# Side-chain changes in an antibody Fv against a DUF2249 protein

The starting design was an antibody Fv modelled against the strands and loops of a DUF2249 domain-containing protein from Deinococci.

Target: MGSRFLDNRGLEPPDPMIRTLEALEGMAPGEVLVIHNDRVPVYLLPQLADAGAEYQVEELPDGSARVRITKGA

Starting design: VH: EVQLLESGGGVVQPGGSLRLSCAASGFDIEFFAMNWVRQAPGRGLEWVSAISKSGNQTYYADSVKGRFTISRDNSKNTLYLQMNSLRAEDTAVYYCAKLFNRSSDWDPEYNGDYWGQGTLVTVSS VL: DIVMTQSPLSLPVTPGEPASISCRSSQSLEFSPGTNELDWYLQKPGQSPQLLIYLASNRFSGVPDRFSGSGSGTDFTLKISRVEAEDVGVYYCMQTLDSPYTFGQGTRLEIK

Predicted structure:
């Protein structure tokens, strides 16, 4: 099952969060979405946990962040 | 005016240690990841290390892992590089840098690409 | 580590003429369709590196429009439409897809 990718860099809040949540709504359980944001999306992460998704955050040397999100059941 | 100013370079014997500092002014490093990049005399650029804004994540080139330690003190607006077990191949000018993140009209603080003028480290026997 | 290979390594140019620098990566730099994690830097004599192009094709603030970047995947090109004396220096490509970030060997541009 391949990963979906979403580049949220440069976008004005709340667009990065809206785009991420909309992408997840269209995904099947166990599918993976990788987002690339300007920074760690601190307000998104609790919403992912509340929705039962698993996630891993990587902060990059340029200060941006990638979040690997696995859709929950 | 943004400025990054490296210090602490010098001449050291192989196996020795040095600690580099990078003092930032004109912006607060607490909001950004910070980097060290080096350049051996007459050679190209080599990325060395990075540290996240919180200090919780650190990254190193394979050539320096286990010998160099990056750290930051946000209250002093200063980045550090502790260099141990130095080798001749570590001889270089060391630059402190805040690398450009993707440009954004809504948050222009992230639009900068800032480099210091470098500090020379010479490791000679 | 992603290996970046530049050519040529030395580039003498007559002022007013175009210049072209190639950069090749050991693996695709594409994060998402159409997004390539490749930046171009210029280091003028005696100066620190300065950013020219980010994400393969975007000019950084203040960079003259005679500089352009193109390419995708593993093959990238920096072009200078009309070289000026102030363009002398060493040009580096840098990948930002994976840590450790890595540079090409550099291309020294000189006026002949």
């Amino acid at each position: 099952m391949g990963s979906r990718f979403l580049d949220n860099r440069g976008l004005e809040p709340p667009d990065p969060m809206i785009r991420t949540l909309e992408a997840l709504e269209g995904m099947a359980p166990g599918e993976v979405l990788v987002i690339h944001n300007d920074r760690v999306p601190v307000y998104l992460l609790p919403q992912l946990a509340d929705a039962g998704a698993e996630y891993q955050v990587e902060e990059l040397p340029d200060g941006s962040a990638r979040v690997r999100i696995t859709k929950g059941a | 005016e943004v400025q990054l100013l490296e210090s602490g370079g010098g001449v050291v014997q192989p196996g020795g240690s040095l600690r580099l500092s990078c003092a930032a002014s004109g912006f607060d490093i607490e909001f950004f990841a910070m980097n060290w990049v080096r350049q051996a005399p007459g050679r190209g650029l080599e990325w060395v290390s990075a540290i996240s804004k919180s200090g919780n994540q650190t990254y190193y080139a394979d050539s320096v892992k286990g010998r160099f330690t990056i750290s930051r003190d946000n209250s002093k607006n200063t980045l550090y590089l502790q260099m141990n077990s130095l080798r001749a191949e570590d001889t270089a000018v060391y630059y402190c840098a805040k690398l450009f993140n993707r440009s954004s009209d809504w948050d222009p603080e992230y639009n900068g690409d800032y480099w210091g003028q470098g500090t020379l480290v010479t490791v000679s026997s | 580590d992603i290996v970046m290979t530049q050519s040529p390594l030395s580039l003498p140019v007559t002022p007013g003429e175009p210049a072209s620098i190639s950069c090749r990566s050991s693996q695709s730099l594409e994060f998402s369709p159409g997004t390539n994690e490749l930046d171009w830097y210029l280091q003028k004599p005696g100066q620190s590196p300065q950013l020219l192009i980010y994400l393969a094709s975007n000019r950084f603030s203040g960079v003259p429009d005679r500089f352009s970047g193109s390419g995708s995947g593993t093959d990238f090109t920096l072009k200078i439409s009309r070289v000026e004396a102030e363009d002398v220096g060493v040009y580096y490509c840098m990948q930002t897809l994976d840590s450790p970030y890595t540079f090409g060997q550099g291309t020294r541009l000189e006026i002949k």

Numbering ran sequentially along each chain. Heavy-chain N35, W47 and A50 and light-chain Y101 surrounded target P61, while light-chain F31 lay across target F5, D7, V34, H36 and R66. Salt bridges joined heavy-chain R102 to target D7, and light-chain E37 and D98 to target R9 and R66, respectively. All structures and binding outcomes were predictions, with no experimental data behind them.

## Heavy-chain T52 and A104, light-chain Y31

Heavy-chain S to T at position 52 and S to A at 104 were assessed with light-chain F to Y at 31; the mutant was predicted to greatly underperform the parent sequence, initially the starting design. It could not be placed reliably. The tyrosine hydroxyl may have crowded the target strands, although no change was isolated.

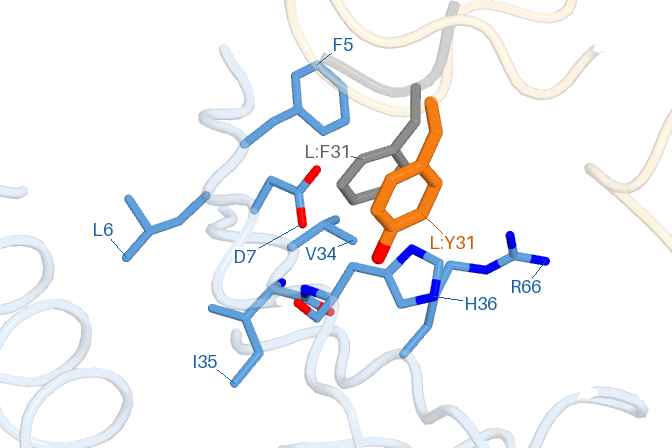
Light-chain F (gray) to Y (orange) at position 31, near target F5, V34 and H36 (blue). These views use one predicted model apiece and draw its polar contacts as dashes; a bond that most other predictions lack is treated as absent in the text.

## Heavy-chain R35, Y102 and K110

Modeling suggested that, upon changing heavy-chain N to R at position 35, R to Y at 102 and Y to K at 110, the binder lost much affinity. No dependable complex emerged. Arginine may have been too long beside target P61, and lysine may have repelled target R39.

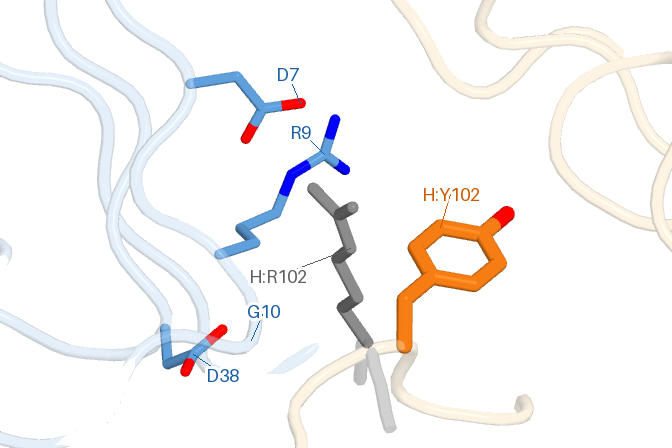
Heavy-chain R to Y at position 102, near target D7 and R9.

## Heavy-chain T104, G107 and H110

Heavy-chain S to T at position 104, D to G at 107 and Y to H at 110 were predicted to reduce affinity. Positions 104 and 110 lost their packing against target G10 and R39, which apparently outweighed a new hydrogen bond from heavy-chain N101 to the target D62 backbone.

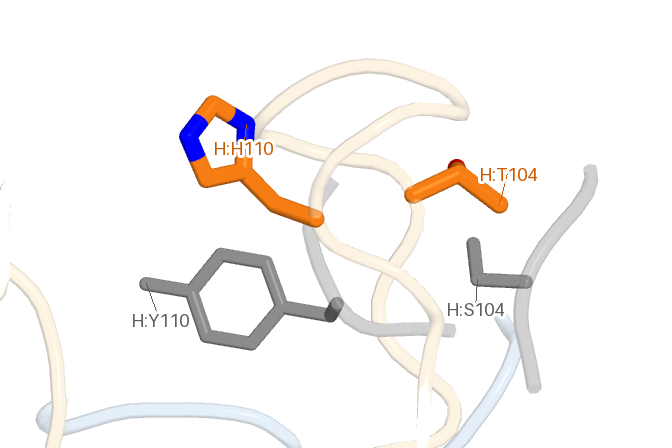
Heavy-chain S to T at position 104 and Y to H at 110, with the old binder overlaid on the new pose.

## Heavy-chain K57, L102 and D106

In silico, with heavy-chain Q to K at position 57, R to L at 102 and W to D at 106, affinity improved greatly. This mutant became the parent sequence. Leucine gave up the salt bridge to target D7 but rested against target R9 and G10, plausibly helping by removing a positive charge beside R9. The gain came despite reduced contact with target E59. Position 106 made no steady contact before or after, and individual contributions remained unresolved.

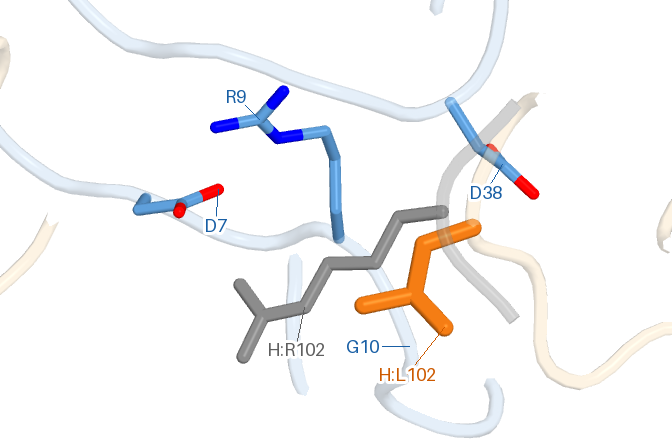
Heavy-chain R to L at position 102, near target D7, R9 and G10.

## Heavy-chain E57 and Y102, light-chain Q35

Heavy-chain K to E at position 57 and L to Y at 102 were assessed with light-chain T to Q at 35; predicted binding fell far below that of the parent sequence. The pose was uncertain. Tyrosine and glutamine may have crowded target R9.

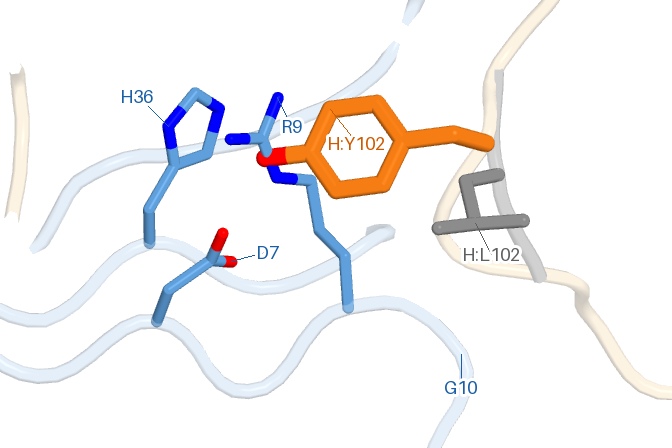
Heavy-chain L to Y at position 102, overlaid on the earlier pose near target R9 and G10.

## Heavy-chain Y31 and S113, light-chain A32

Modeling suggested that, upon changing heavy-chain F to Y at position 31, heavy-chain D to S at 113 and light-chain S to A at 32, the binder gained affinity. All three were carried forward. Alanine touched target F5, as serine had, and perhaps suited its nonpolar ring better. Neither heavy-chain position steadily engaged the target, so contacts alone did not explain the gain.

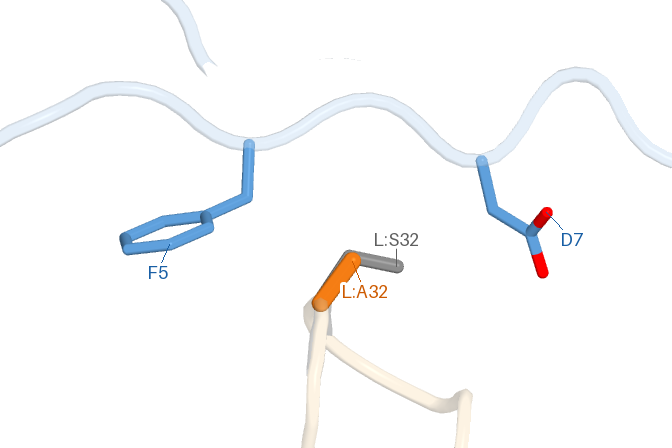
Light-chain S to A at position 32, near target F5 and D7.

## Heavy-chain E107, light-chain G31 and T37

Heavy-chain D to E at position 107, with light-chain F to G at 31 and E to T at 37, was predicted to reduce affinity sharply. No reliable pose remained, plausibly because both the ring covering the target strands and the charge paired with target R9 were gone.

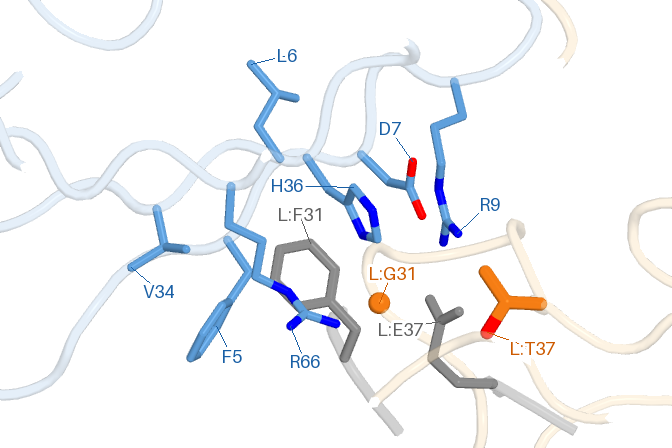
Light-chain F to G at position 31 and E to T at 37, near target F5, R9 and H36.

## Heavy-chain Q102, T104 and F106

In silico, with heavy-chain L to Q at position 102, S to T at 104 and D to F at 106, affinity declined. Glutamine still met target R9 and G10, but threonine only grazed target E12. Neighbouring residues lost contacts with target D38, R39 and S64, suggesting a loosened CDR-H3 loop.

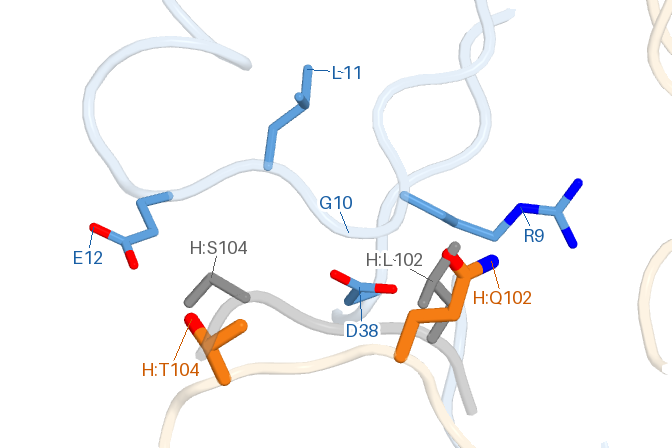
Heavy-chain L to Q at position 102 and S to T at 104, near target R9, G10 and E12.

## Heavy-chain A103 and N107, light-chain D101

Heavy-chain S to A at position 103 and D to N at 107 were assessed with light-chain Y to D at 101; the mutant was predicted to underperform badly. Its placement was unresolved. Alanine lacked the hydroxyl of a serine that had hydrogen-bonded to target D38 and R39, and aspartate offered target P61 no ring.

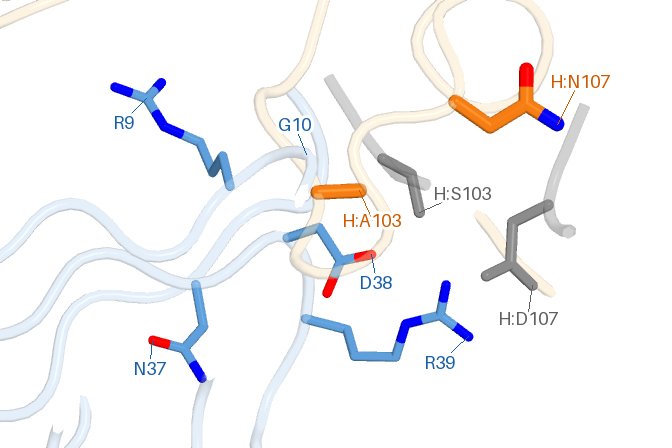
Heavy-chain S to A at position 103 and D to N at 107, overlaid on the earlier pose near target D38 and R39.

## Heavy-chain Q101 and Y103, light-chain Y97

Modeling suggested a large affinity loss upon changing heavy-chain N to Q at position 101, heavy-chain S to Y at 103 and light-chain L to Y at 97. No convincing complex formed. The larger residues may have disrupted hydrogen bonds to target D38, R39 and R66.

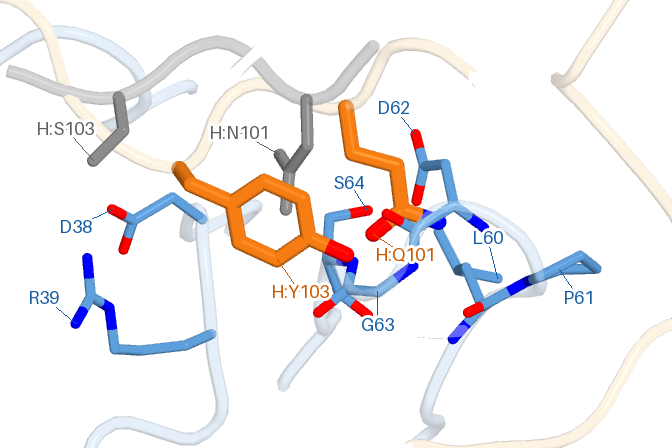
Heavy-chain N to Q at position 101 and S to Y at 103, overlaid on the earlier pose near target D38, R39 and S64.

## Heavy-chain Y105 and V110, light-chain L31

Heavy-chain D to Y at position 105 and Y to V at 110, with light-chain F to L at 31, were predicted to reduce affinity greatly. Leucine reached only target H36 and R66, and valine lost target R39. A hydrogen bond from the new tyrosine to R39 and a salt bridge from light-chain D98 to target R66 apparently could not compensate.

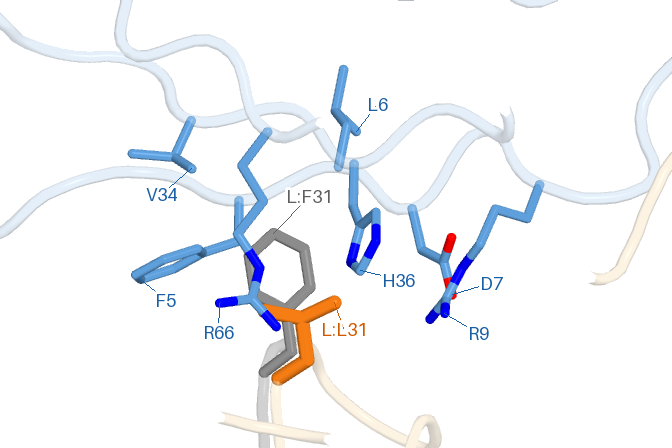
Light-chain F to L at position 31, near target F5, H36 and R66.

## Heavy-chain F102, light-chain I37 and F101

In silico, with heavy-chain L to F at position 102, light-chain E to I at 37 and light-chain Y to F at 101, affinity declined steeply. The binding geometry was uncertain. Isoleucine could not form a salt bridge with target R9, which a ring at 102 may also have crowded.

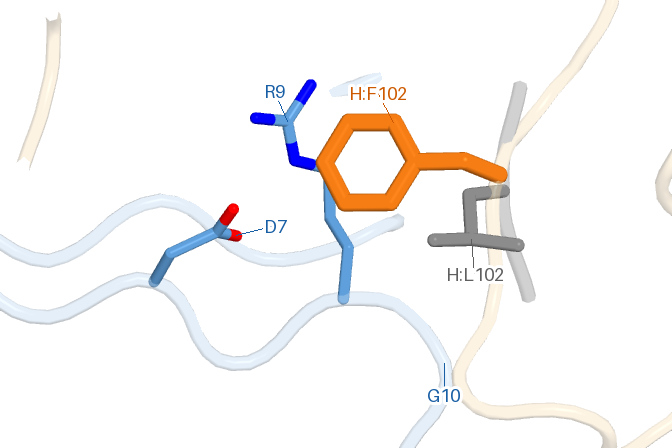
Heavy-chain L to F at position 102, overlaid on the earlier pose near target R9 and G10.

## Heavy-chain E59 and N106, light-chain F101

Heavy-chain Y to E at position 59 and D to N at 106 were assessed with light-chain Y to F at 101; predicted binding was far weaker, without a trustworthy pose. Both tyrosines had flanked target P61, and the new glutamate may have repelled target E59.

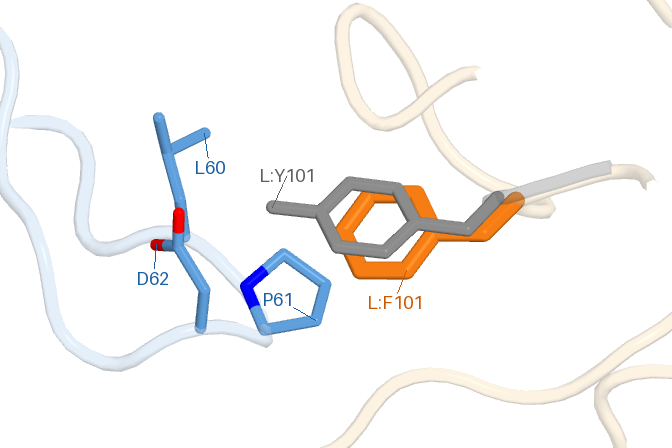
Light-chain Y to F at position 101, overlaid on the earlier pose near target P61.

## Heavy-chain R99 and L104, light-chain W99

Modeling suggested that, upon changing heavy-chain L to R at position 99, heavy-chain S to L at 104 and light-chain S to W at 99, the binder lost much affinity. It found no clear placement, perhaps because of added bulk beside target D62, E12 and P61, respectively.

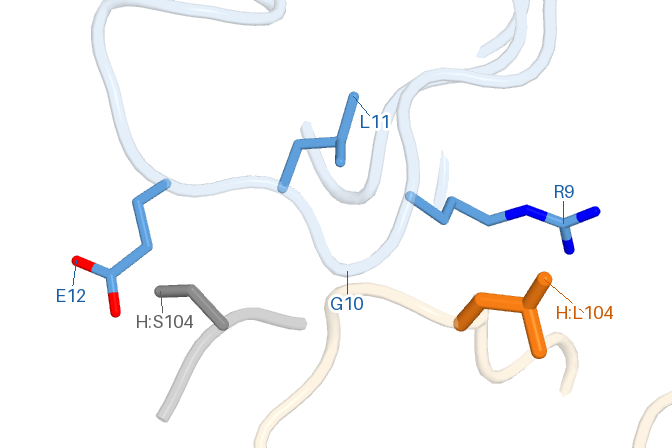
Heavy-chain S to L at position 104, overlaid on the earlier pose near target E12.

## Heavy-chain D35, Y106 and I110

Heavy-chain N to D at position 35, D to Y at 106 and Y to I at 110 were predicted to reduce affinity. Aspartate, lacking asparagine's amide donor, lost the hydrogen bond to the target P61 backbone, and isoleucine did not maintain contact with target R39. Either loss could have contributed.

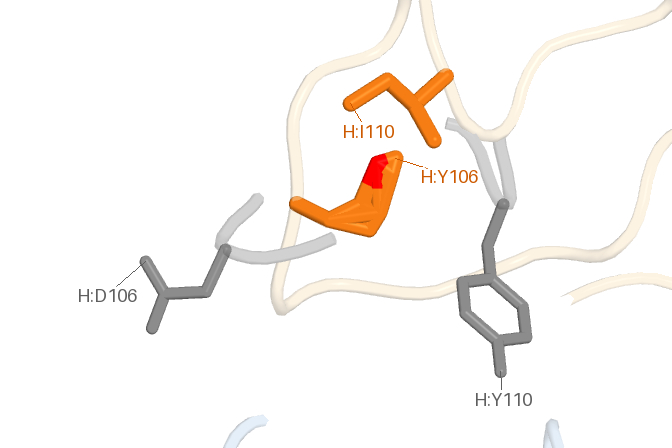
Heavy-chain D to Y at position 106 and Y to I at 110, with the old binder overlaid on the new pose.

## Heavy-chain Q101 and V106, light-chain I31

In silico, with heavy-chain N to Q at position 101, heavy-chain D to V at 106 and light-chain F to I at 31, affinity declined sharply. The complex was poorly defined. Branched isoleucine probably covered the target strands less well, and glutamine may have been too long between target D38 and S64.

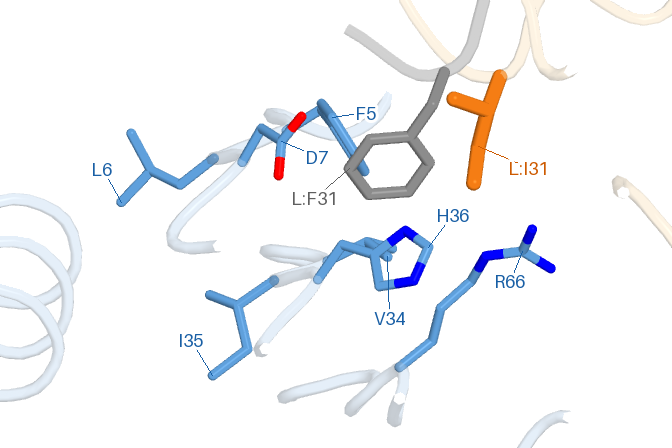
Light-chain F to I at position 31, near target F5, V34 and H36.

## The retained changes

The best design carried heavy-chain Y31, K57, L102, D106 and S113 with light-chain A32, and was predicted to bind far better than the starting design.

Final design: VH: EVQLLESGGGVVQPGGSLRLSCAASGFDIEYFAMNWVRQAPGRGLEWVSAISKSGNKTYYADSVKGRFTISRDNSKNTLYLQMNSLRAEDTAVYYCAKLFNLSSDDDPEYNGSYWGQGTLVTVSS VL: DIVMTQSPLSLPVTPGEPASISCRSSQSLEFAPGTNELDWYLQKPGQSPQLLIYLASNRFSGVPDRFSGSGSGTDFTLKISRVEAEDVGVYYCMQTLDSPYTFGQGTRLEIK

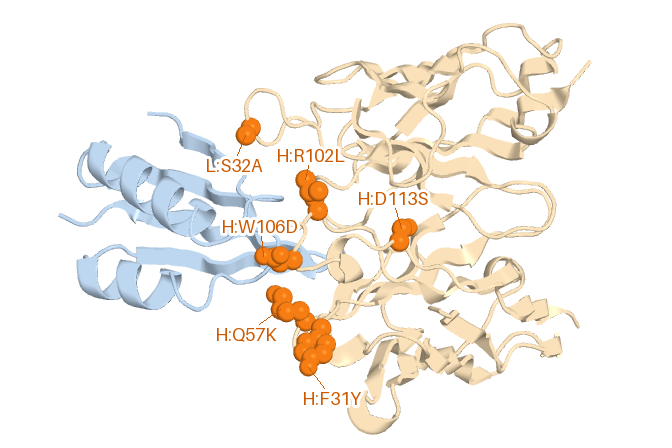
The final complex, with the target pale blue, the binder pale orange and changed side chains as orange spheres.

Because changes came in threes, preferences at single positions were inferences. The predictions favored phenylalanine at light-chain 31 across the target strands, with a small residue at 32. Around target P61, they favored the amide of heavy-chain N35 and an enclosure of heavy-chain W47, A50 and Y59 with light-chain Y101. Target R9 was best met by acidic light-chain E37 and uncharged, aliphatic heavy-chain L102. Target D38 and R39 suited compact, polar heavy-chain N101 and S103, supported by aromatic heavy-chain Y110.

The predictions disfavored designs that put positive charge or a ring at heavy-chain 102, enlarged heavy-chain 101, 103 or 104, introduced charge around target P61, or replaced light-chain F31, light-chain E37 or heavy-chain Y110.